# Substitutions in a minibinder against a DUF493 domain-containing protein

Target, a DUF493 domain-containing protein from Cryomorphaceae: MNESDFERVKRTLDETHDWPAVFLFKFIVPSNIEKIARVEALFNSETAEIRLKESRNGKYTSISAREAMTSSESVLDCYKKASEIEGLIAL

Starting minibinder, 90 residues: VPEEPYNQKAFLFLLEIMLRSGPEVFRRIREVFLEADFDEDEKKEIIERYEAAAEVLERRAGDDPRERRIARRLKELVEIMKEELEEEEQ

Modelled complex:
Amino acid sequence: MNESDFERVKRTLDETHDWPAVFLFKFIVPSNIEKIARVEALFNSETAEIRLKESRNGKYTSISAREAMTSSESVLDCYKKASEIEGLIAL
Amino acid sequence: VPEEPYNQKAFLFLLEIMLRSGPEVFRRIREVFLEADFDEDEKKEIIERYEAAAEVLERRAGDDPRERRIARRLKELVEIMKEELEEEEQ
């Protein structure tokens, strides 16, 4: 990841949002209990609205999370940590 | 969660960086879409999000041949997804 690219996106997010702001995230992971738990751990379980939808054959799980994010850094950190999960794609 | 803002800018930033890392990300996206057997509504949402991303990446690419190739590969992937969805609707 290029550090200057990170800073550009951070500035863009800060210029277009007042914090805190509600963000919707959508990820798809293999239906592995550990990987699903890792995605859920990105969010505050008491305040985040999280929906899971398993694919018809059970191989993948779609995870939608709605959470009030406190800063542009927290949004980007969420995507960065999510990207470390093997088999994950972001939408 | 209808009508919540789509955070396209953050998504596009991460997608672009992942796609620049090599062809593995394209293959992963294809495998998930083809192997998951999501219902038609979920497939349509996935296609719409990646198609919108491909259009933005194409406009941003300008004359940069690497960026143009990335956008083209994503558009090709979206076409594969659309063909798969059309076959299921028959």

Binder helix 1 lies against a largely nonpolar surface that includes target Phe6, Val9, Phe23 and Tyr79. Binder helices 2 and 3 cover target Ile28, Tyr60 and the C-terminal Ile89, Ala90 and Leu91. The binder loop joining these two helices meets the target's Ser55–Asn57 loop, in a basic region formed by target Lys26, Lys53, Arg56 and Lys59.

Each variant carries substitutions in the binder and is compared with the incumbent, the best design so far. All structures and all gains or losses in binding are computed, and none has been checked by experiment.

## 1. Glu35→Tyr + Tyr50→Phe

Glu35→Tyr + Tyr50→Phe is expected to leave binding about the same. At the end of helix 2, Tyr35 trades the glutamate's hydrogen bond to target Tyr60 for one to target Lys59 and rests against both residues. In helix 3, Phe50 still touches target Leu91 but lacks the hydroxyl that bonded to the backbone of target Ala90. Gains and losses may cancel, and the starting design remains the incumbent.

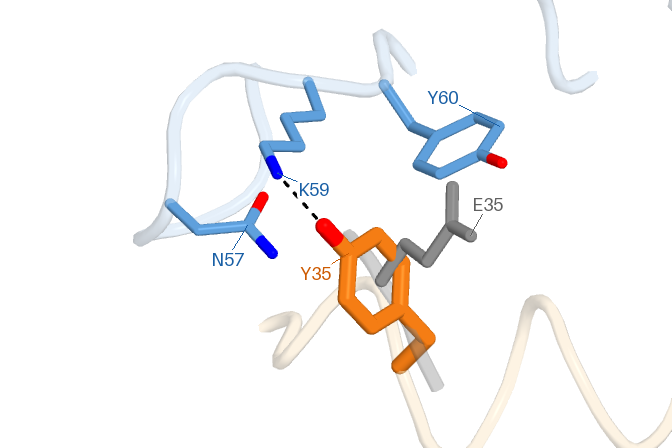
Glu35→Tyr is shown with the old side chain in gray, the new one in orange, and target Asn57, Lys59 and Tyr60 in blue. Only one of the repeated predictions is pictured each time, with dashes for its possible hydrogen bonds; the discussion ignores those that don't recur across predictions.

## 2. Met18→Arg + Glu42→Asp

Little change is expected from Met18→Arg + Glu42→Asp, and the pair is not kept. Met18 in helix 1 has no consistent partner, and the arginine only grazes target Leu88 and Ala90. In helix 3, Glu42 forms a salt bridge with target Lys26 and a hydrogen bond with target Ser62. The shorter Asp42 pairs with target Lys53 instead, which suggests that either lysine can serve an acid here.

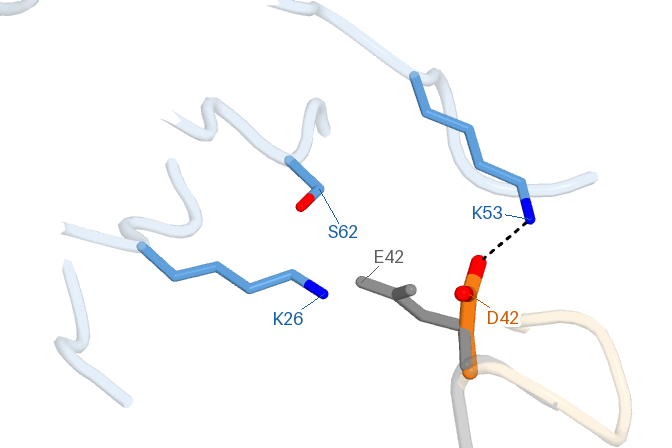
Glu42→Asp is shown with target Lys26, Lys53 and Ser62.

## 3. Ile17→Ala + Glu42→Asp

The variant Ile17→Ala + Glu42→Asp is expected to be neutral, so the incumbent stands. Asp42 again leaves target Lys26 and Ser62 for target Lys53. In helix 1, Ala17 gives up most of the isoleucine's contact with target Met1, a contact at the tip of the chain that appears to contribute little.

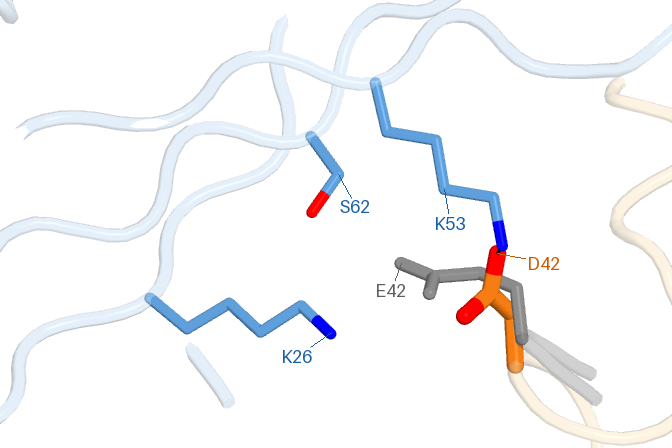
Glu42→Asp appears beside target Lys26, Lys53 and Ser62.

## 4. Glu35→Met

Glu35→Met is expected to hurt binding. The backbone hydrogen bond to target Asn57 survives, but methionine cannot replace the carboxylate's bond to target Tyr60. Binder Ala36 also loses its bond to target Asn57, and binder Glu42 its links to target Lys26 and Ser62. Although helix 1 gains contacts, the result suggests that a hold on target Tyr60 helps seat the end of helix 2.

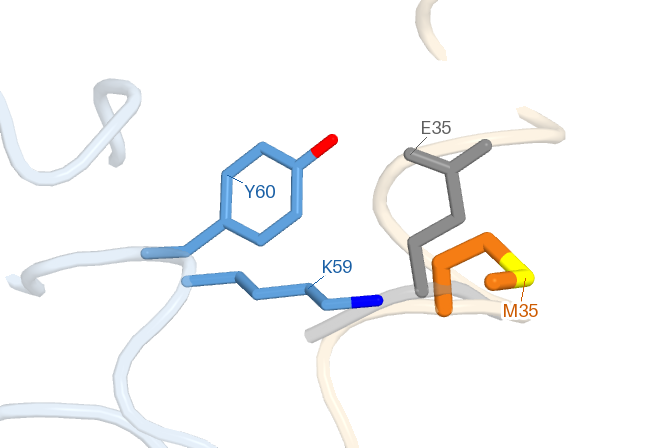
Glu35→Met is shown with target Lys59 and Tyr60.

## 5. Glu35→Tyr + Asp39→Glu

Together, Glu35→Tyr + Asp39→Glu are expected to hurt. In the binder loop, Glu39 preserves the salt bridge to target Lys53, but the binder settles differently. Tyr35 now lies against target Asn57 and bonds backbone to backbone with target Arg56, without the target Tyr60 contact it had in variant 1. Binder Ala36 loses its bond to target Ser55. The longer acid may displace the loop, though neither substitution is tested alone.

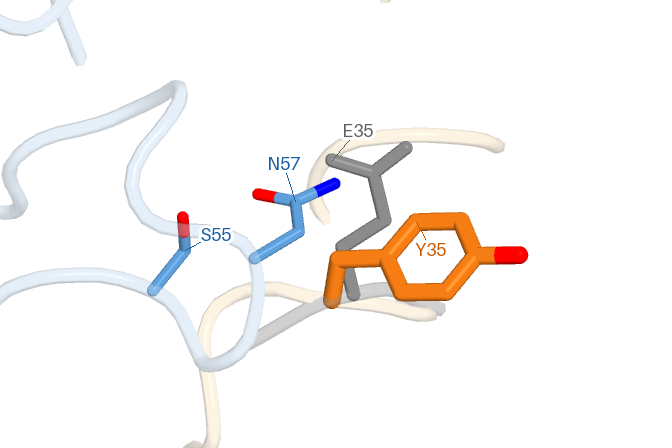
Glu35→Tyr is shown with target Ser55 and Asn57, with the old binder overlaid on the new pose.

## 6. Ile46→Val

Ile46→Val is expected neither to help nor to hurt, and it is not carried forward. Ile46 in helix 3 touches target Ile28 and Leu91, whereas valine, one carbon smaller, reaches only the leucine. This nonpolar patch seems to tolerate a small loss of volume.

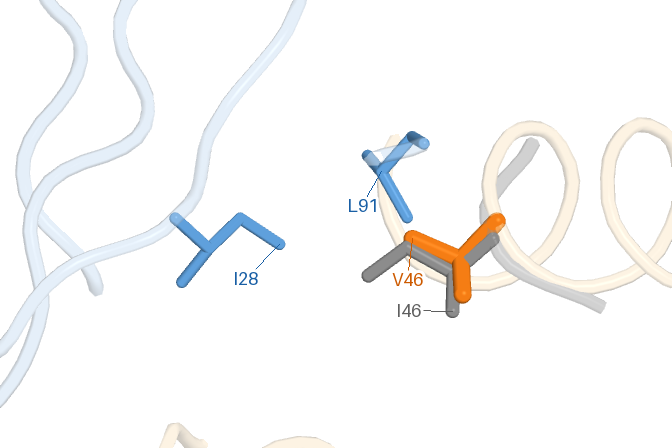
Ile46→Val appears with target Ile28 and Leu91.

## 7. Glu42→Arg + Tyr50→Phe

The pair Glu42→Arg + Tyr50→Phe is expected to hurt. Arg42 bonds to the backbone of target Leu91 but places a positive charge beside target Lys26, where there was a salt bridge. Phe50 again lacks the bond to target Ala90. The binder moves, and the end of helix 2 loses hydrogen bonds to target Ser55, Asn57 and Tyr60. Because Phe50 is tolerated in variant 1, the charge reversal is the likelier cause.

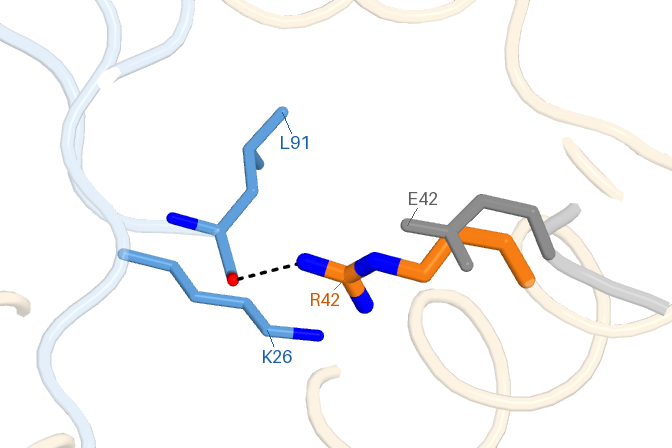
Glu42→Arg is shown with target Lys26 and Leu91, with the old binder overlaid on the new pose.

## 8. Tyr6→Met + Phe38→His

Introducing Tyr6→Met + Phe38→His is expected to hurt binding. Phe38 in the binder loop nestles among target Ile28, Ser55, Tyr60 and Ser62, and its backbone bonds to target Arg56. The more polar histidine exchanges all of this for a hydrogen bond to target Lys26 as the binder repositions. In helix 1, Met6 only brushes target Leu91, on which the tyrosine rested. Loss of the phenyl ring's packing is a plausible cause, but either substitution could contribute.

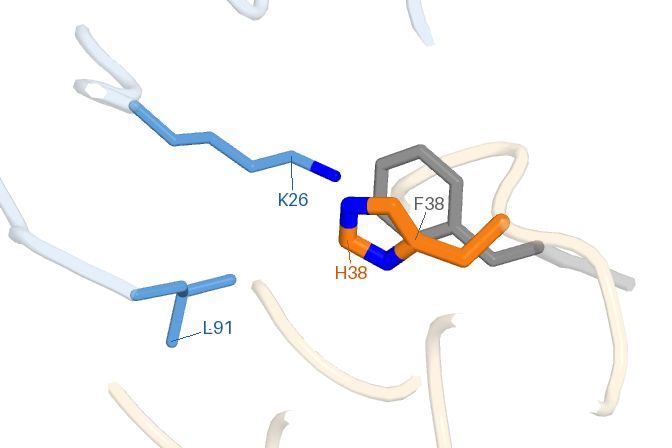
Phe38→His is shown with target Lys26 and Leu91, with the old binder superposed on the new pose.

## 9. Phe11→Met

Phe11→Met is expected to help, and this variant becomes the incumbent. Phe11 in helix 1 touches target Ala90 and Leu91, while methionine keeps only the leucine, so the local contacts do not explain the gain. The flexible side chain may let the binder settle more favorably: in the adjusted pose, binder Glu3 forms a salt bridge with target Arg66, and binder Glu35 forms one with target Lys59.

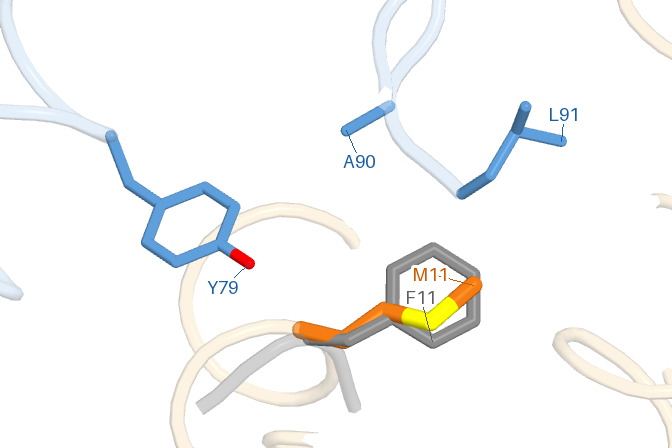
Phe11→Met is shown with target Tyr79, Ala90 and Leu91.

## 10. Leu14→Met + Arg28→Ser

Added to the Met11 incumbent, Leu14→Met + Arg28→Ser is expected to hurt. In helix 1, Met14 retains the leucine's contacts with target Tyr79 and Ala90 and also reaches target Ala82 and Ser83. In helix 2, Ser28 loses the arginine's hydrogen bond to the backbone of target Gly87 and only skims target Ile89. The binder shifts, separating its Glu35 from target Lys59. These polar losses may outweigh the added packing.

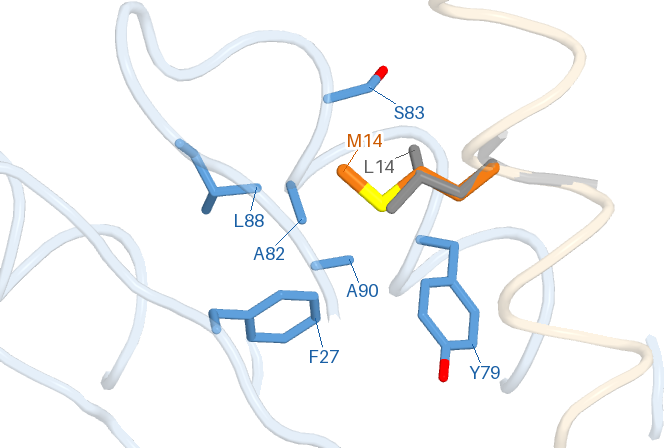
Leu14→Met appears among target Phe27, Tyr79, Ala82, Ser83, Leu88 and Ala90.

## 11. Val32→Ala + Asp37→Pro

Val32→Ala + Asp37→Pro is expected to hurt severely. Asp37 in the binder loop holds target Arg56 through a salt bridge and backbone hydrogen bonds. Proline has neither a charge nor a backbone NH, and it lies against target Lys53, Glu54, Ser55 and Ser62 instead. In helix 2, Ala32 touches target Ile28 where valine touched target Tyr60 and Ile89. The displaced binder also loses hydrogen bonds from its Glu35 and Ala36, suggesting that the two loops fall out of register.

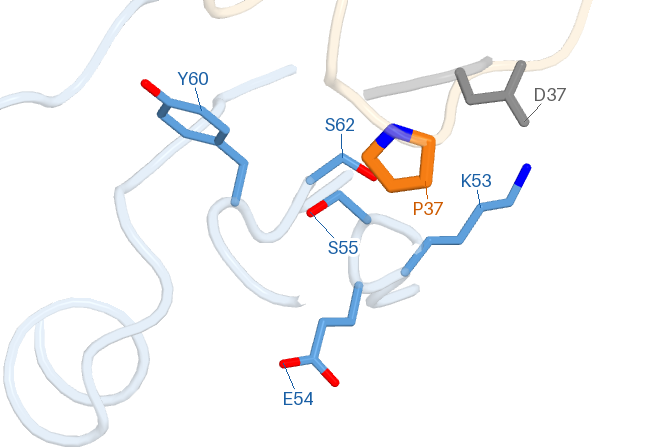
Asp37→Pro is shown with target Lys53, Glu54, Ser55, Tyr60 and Ser62, with the old binder overlaid on the new pose.

## 12. Ala36→His

The single substitution Ala36→His is expected to hurt greatly. Ala36 ends helix 2 against target Tyr60, with its backbone bonded to target Ser55 and Asn57. Histidine touches target Ser55 and Tyr60 but makes neither bond, and in the altered pose binder Glu35 loses its bonds to target Asn57 and Tyr60. The ring probably takes up too much room for the binder backbone to approach the target loop.

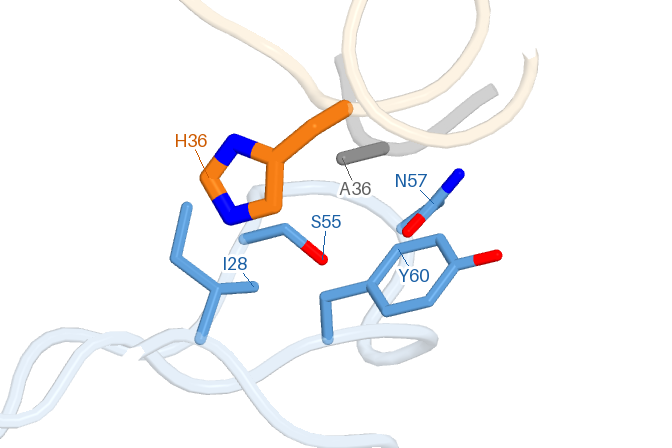
Ala36→His is shown with target Ile28, Ser55, Asn57 and Tyr60.

## 13. Met18→Lys

With Met18→Lys, binding is expected to stay much as it is, and the incumbent is retained. Lysine gives this previously unengaged position a salt bridge to target Asp5. However, binder Arg66 loses its own bridge to that aspartate, so one ion pair may simply replace another.

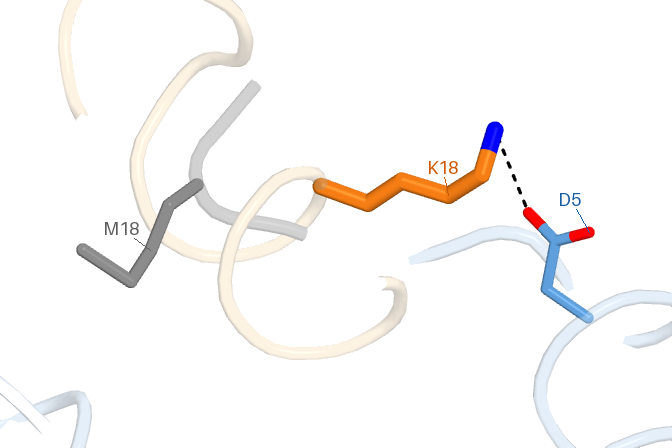
Met18→Lys is shown with target Asp5, with the old binder superposed on the new pose.

## 14. Glu4→Phe + Glu35→Asp

No appreciable change is expected from Glu4→Phe + Glu35→Asp, and neither is kept. Near the start of helix 1, Phe4 exchanges a backbone hydrogen bond with target Val22 for nonpolar contact with target Val22 and Phe23. Asp35 loses the hydrogen bond to target Tyr60 but still touches that residue and keeps its links to target Asn57 and Lys59. The shorter acid appears to do most of the glutamate's work.

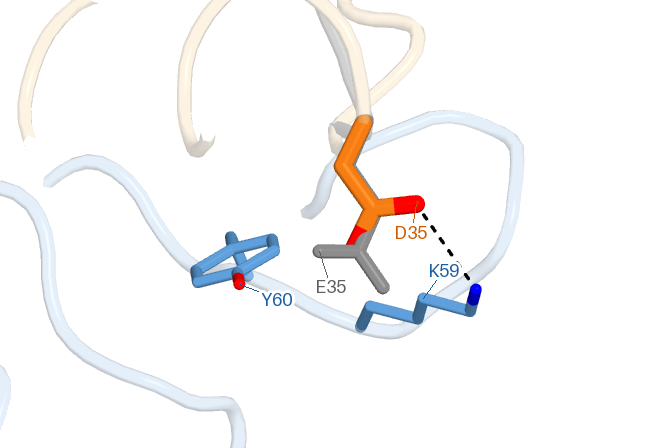
Glu35→Asp appears with target Lys59 and Tyr60.

## 15. Val32→Trp + Arg49→Ile

The combination Val32→Trp + Arg49→Ile is expected to hurt. Trp32 adds target Ile28 to the valine's contacts with target Tyr60 and Ile89. In helix 3, Ile49 stays against target Lys26 and Leu91 but cannot make the arginine's hydrogen bonds to the backbone of target Leu24 and Leu91. Binder Tyr50 also loses its bond to target Ala90, and binder Ile46 parts from target Ile28. Lost hydrogen bonds, crowding by the indole, or both may be responsible.

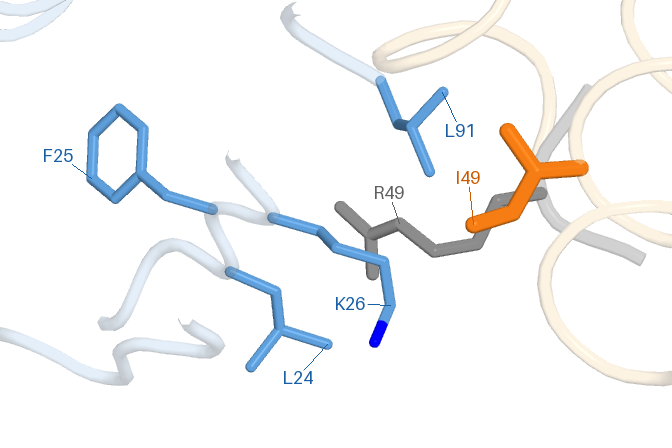
Arg49→Ile is shown with target Leu24, Phe25, Lys26 and Leu91.

## 16. Asp37→Ser

Asp37→Ser is expected to hurt by a wide margin. The salt bridge and backbone bonds to target Arg56 all disappear, and serine bonds to target Lys53 and Glu54 as the binder slides. This variant isolates position 37 and resembles the proline case in variant 11. Both suggest that the aspartate's pairing with target Arg56 keeps the loops aligned.

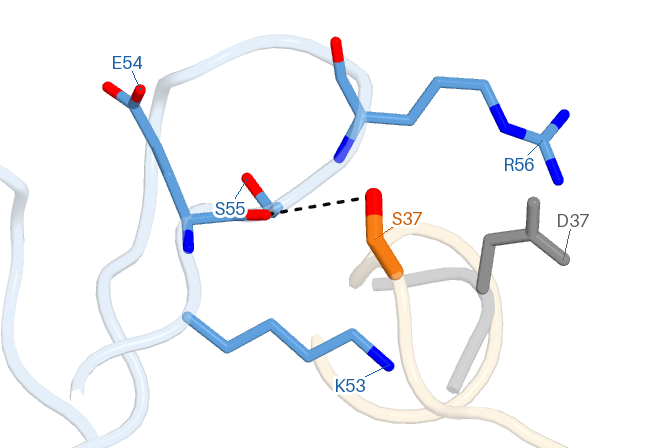
Asp37→Ser is shown with target Lys53, Glu54, Ser55 and Arg56, with the old binder overlaid on the new pose.

## 17. Asn7→Val

The expected effect of Asn7→Val is neutral, leaving the incumbent in place. Asn7 in helix 1 touches target Phe23 and hydrogen-bonds to target Tyr79, whereas valine leans on target Thr16. Binder Met11 also gains contact with target Val9, so new nonpolar contacts may offset the lost bond.

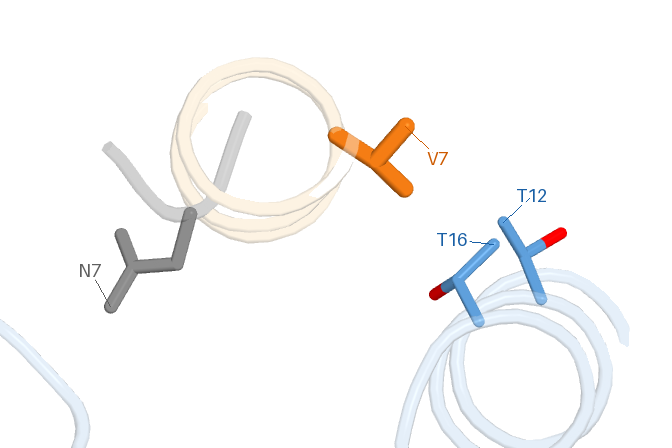
Asn7→Val is shown with target Thr12 and Thr16, with the old binder superposed on the new pose.

## 18. Leu15→Tyr + Ala36→Gly

Leu15→Tyr + Ala36→Gly is expected to help, and both substitutions enter the incumbent. Leu15 in helix 1 has no stable target contact. In the new pose, Tyr15 sets its ring among target Phe6, Leu76 and Tyr79 and hydrogen-bonds to the backbone of that leucine. Gly36 keeps the backbone bond to target Ser55 but gives up target Asn57 and Tyr60. Elsewhere, binder Gln8 gains a hydrogen bond to target His17, while the salt bridges gained in variant 9 are lost. The tyrosine's fit is a plausible source of the gain, but its effect cannot be separated from the glycine's.

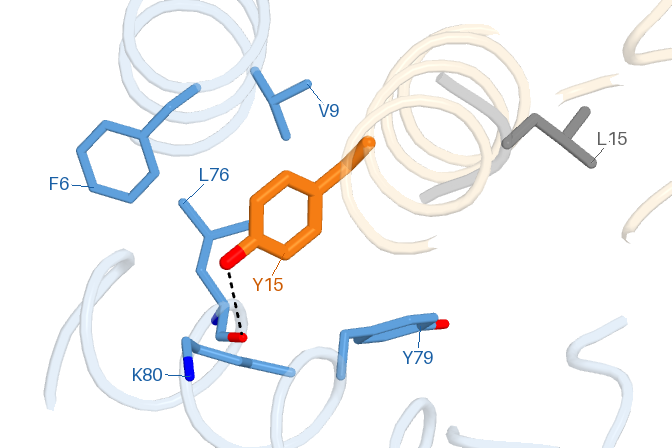
Leu15→Tyr is shown with target Phe6, Val9, Leu76, Tyr79 and Lys80, with the old binder overlaid on the new pose.

## The best design

Variant 18 is the best overall and carries Phe11→Met + Leu15→Tyr + Ala36→Gly. It is predicted to bind far better than the starting design, and its interface is modelled with confidence.

Final sequence: VPEEPYNQKAMLFLYEIMLRSGPEVFRRIREVFLEGDFDEDEKKEIIERYEAAAEVLERRAGDDPRERRIARRLKELVEIMKEELEEEEQ

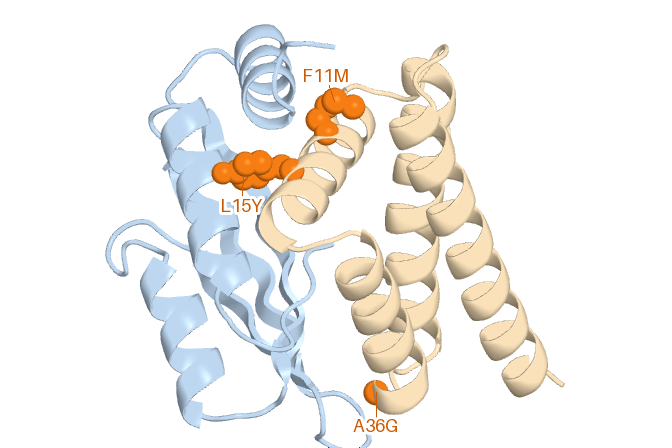
The final complex is shown with the target in pale blue, the binder in pale orange, and the side chains that differ from the start as orange spheres.

## What the target wants from a binder

The predictions most strongly favor a close match to the target's Ser55–Asn57 loop. This calls for binder Asp37 against target Arg56 and a small residue, alanine or glycine, at binder position 36. Serine at 37 and histidine at 36 each carry a large predicted penalty, as does the variant containing Pro37. Binder position 35 fares best with a side chain that stays in contact with target Tyr60, as glutamate and aspartate do. Paired substitutions also support keeping binder Phe38 and the medium-sized Val32 on the nonpolar surface around target Ile28 and Tyr60.

Near target Lys26 and Lys53, the predictions favor an acid of either length at binder position 42 over arginine. Binder Arg28 and Arg49, which can reach the target backbone, appear worth retaining, although neither is replaced alone.

On helix 1, the favored residues are a flexible, nonpolar Met11 and, in company with Gly36, an aromatic Tyr15 that offers both packing and a hydrogen bond to the target's helical surface. Binder positions 4, 7, 17, 18 and 46 tolerate the substitutions tried. Added contacts alone do not ensure better predicted binding, and the changes most worth avoiding are those that pull the binder loop out of register with the target loop.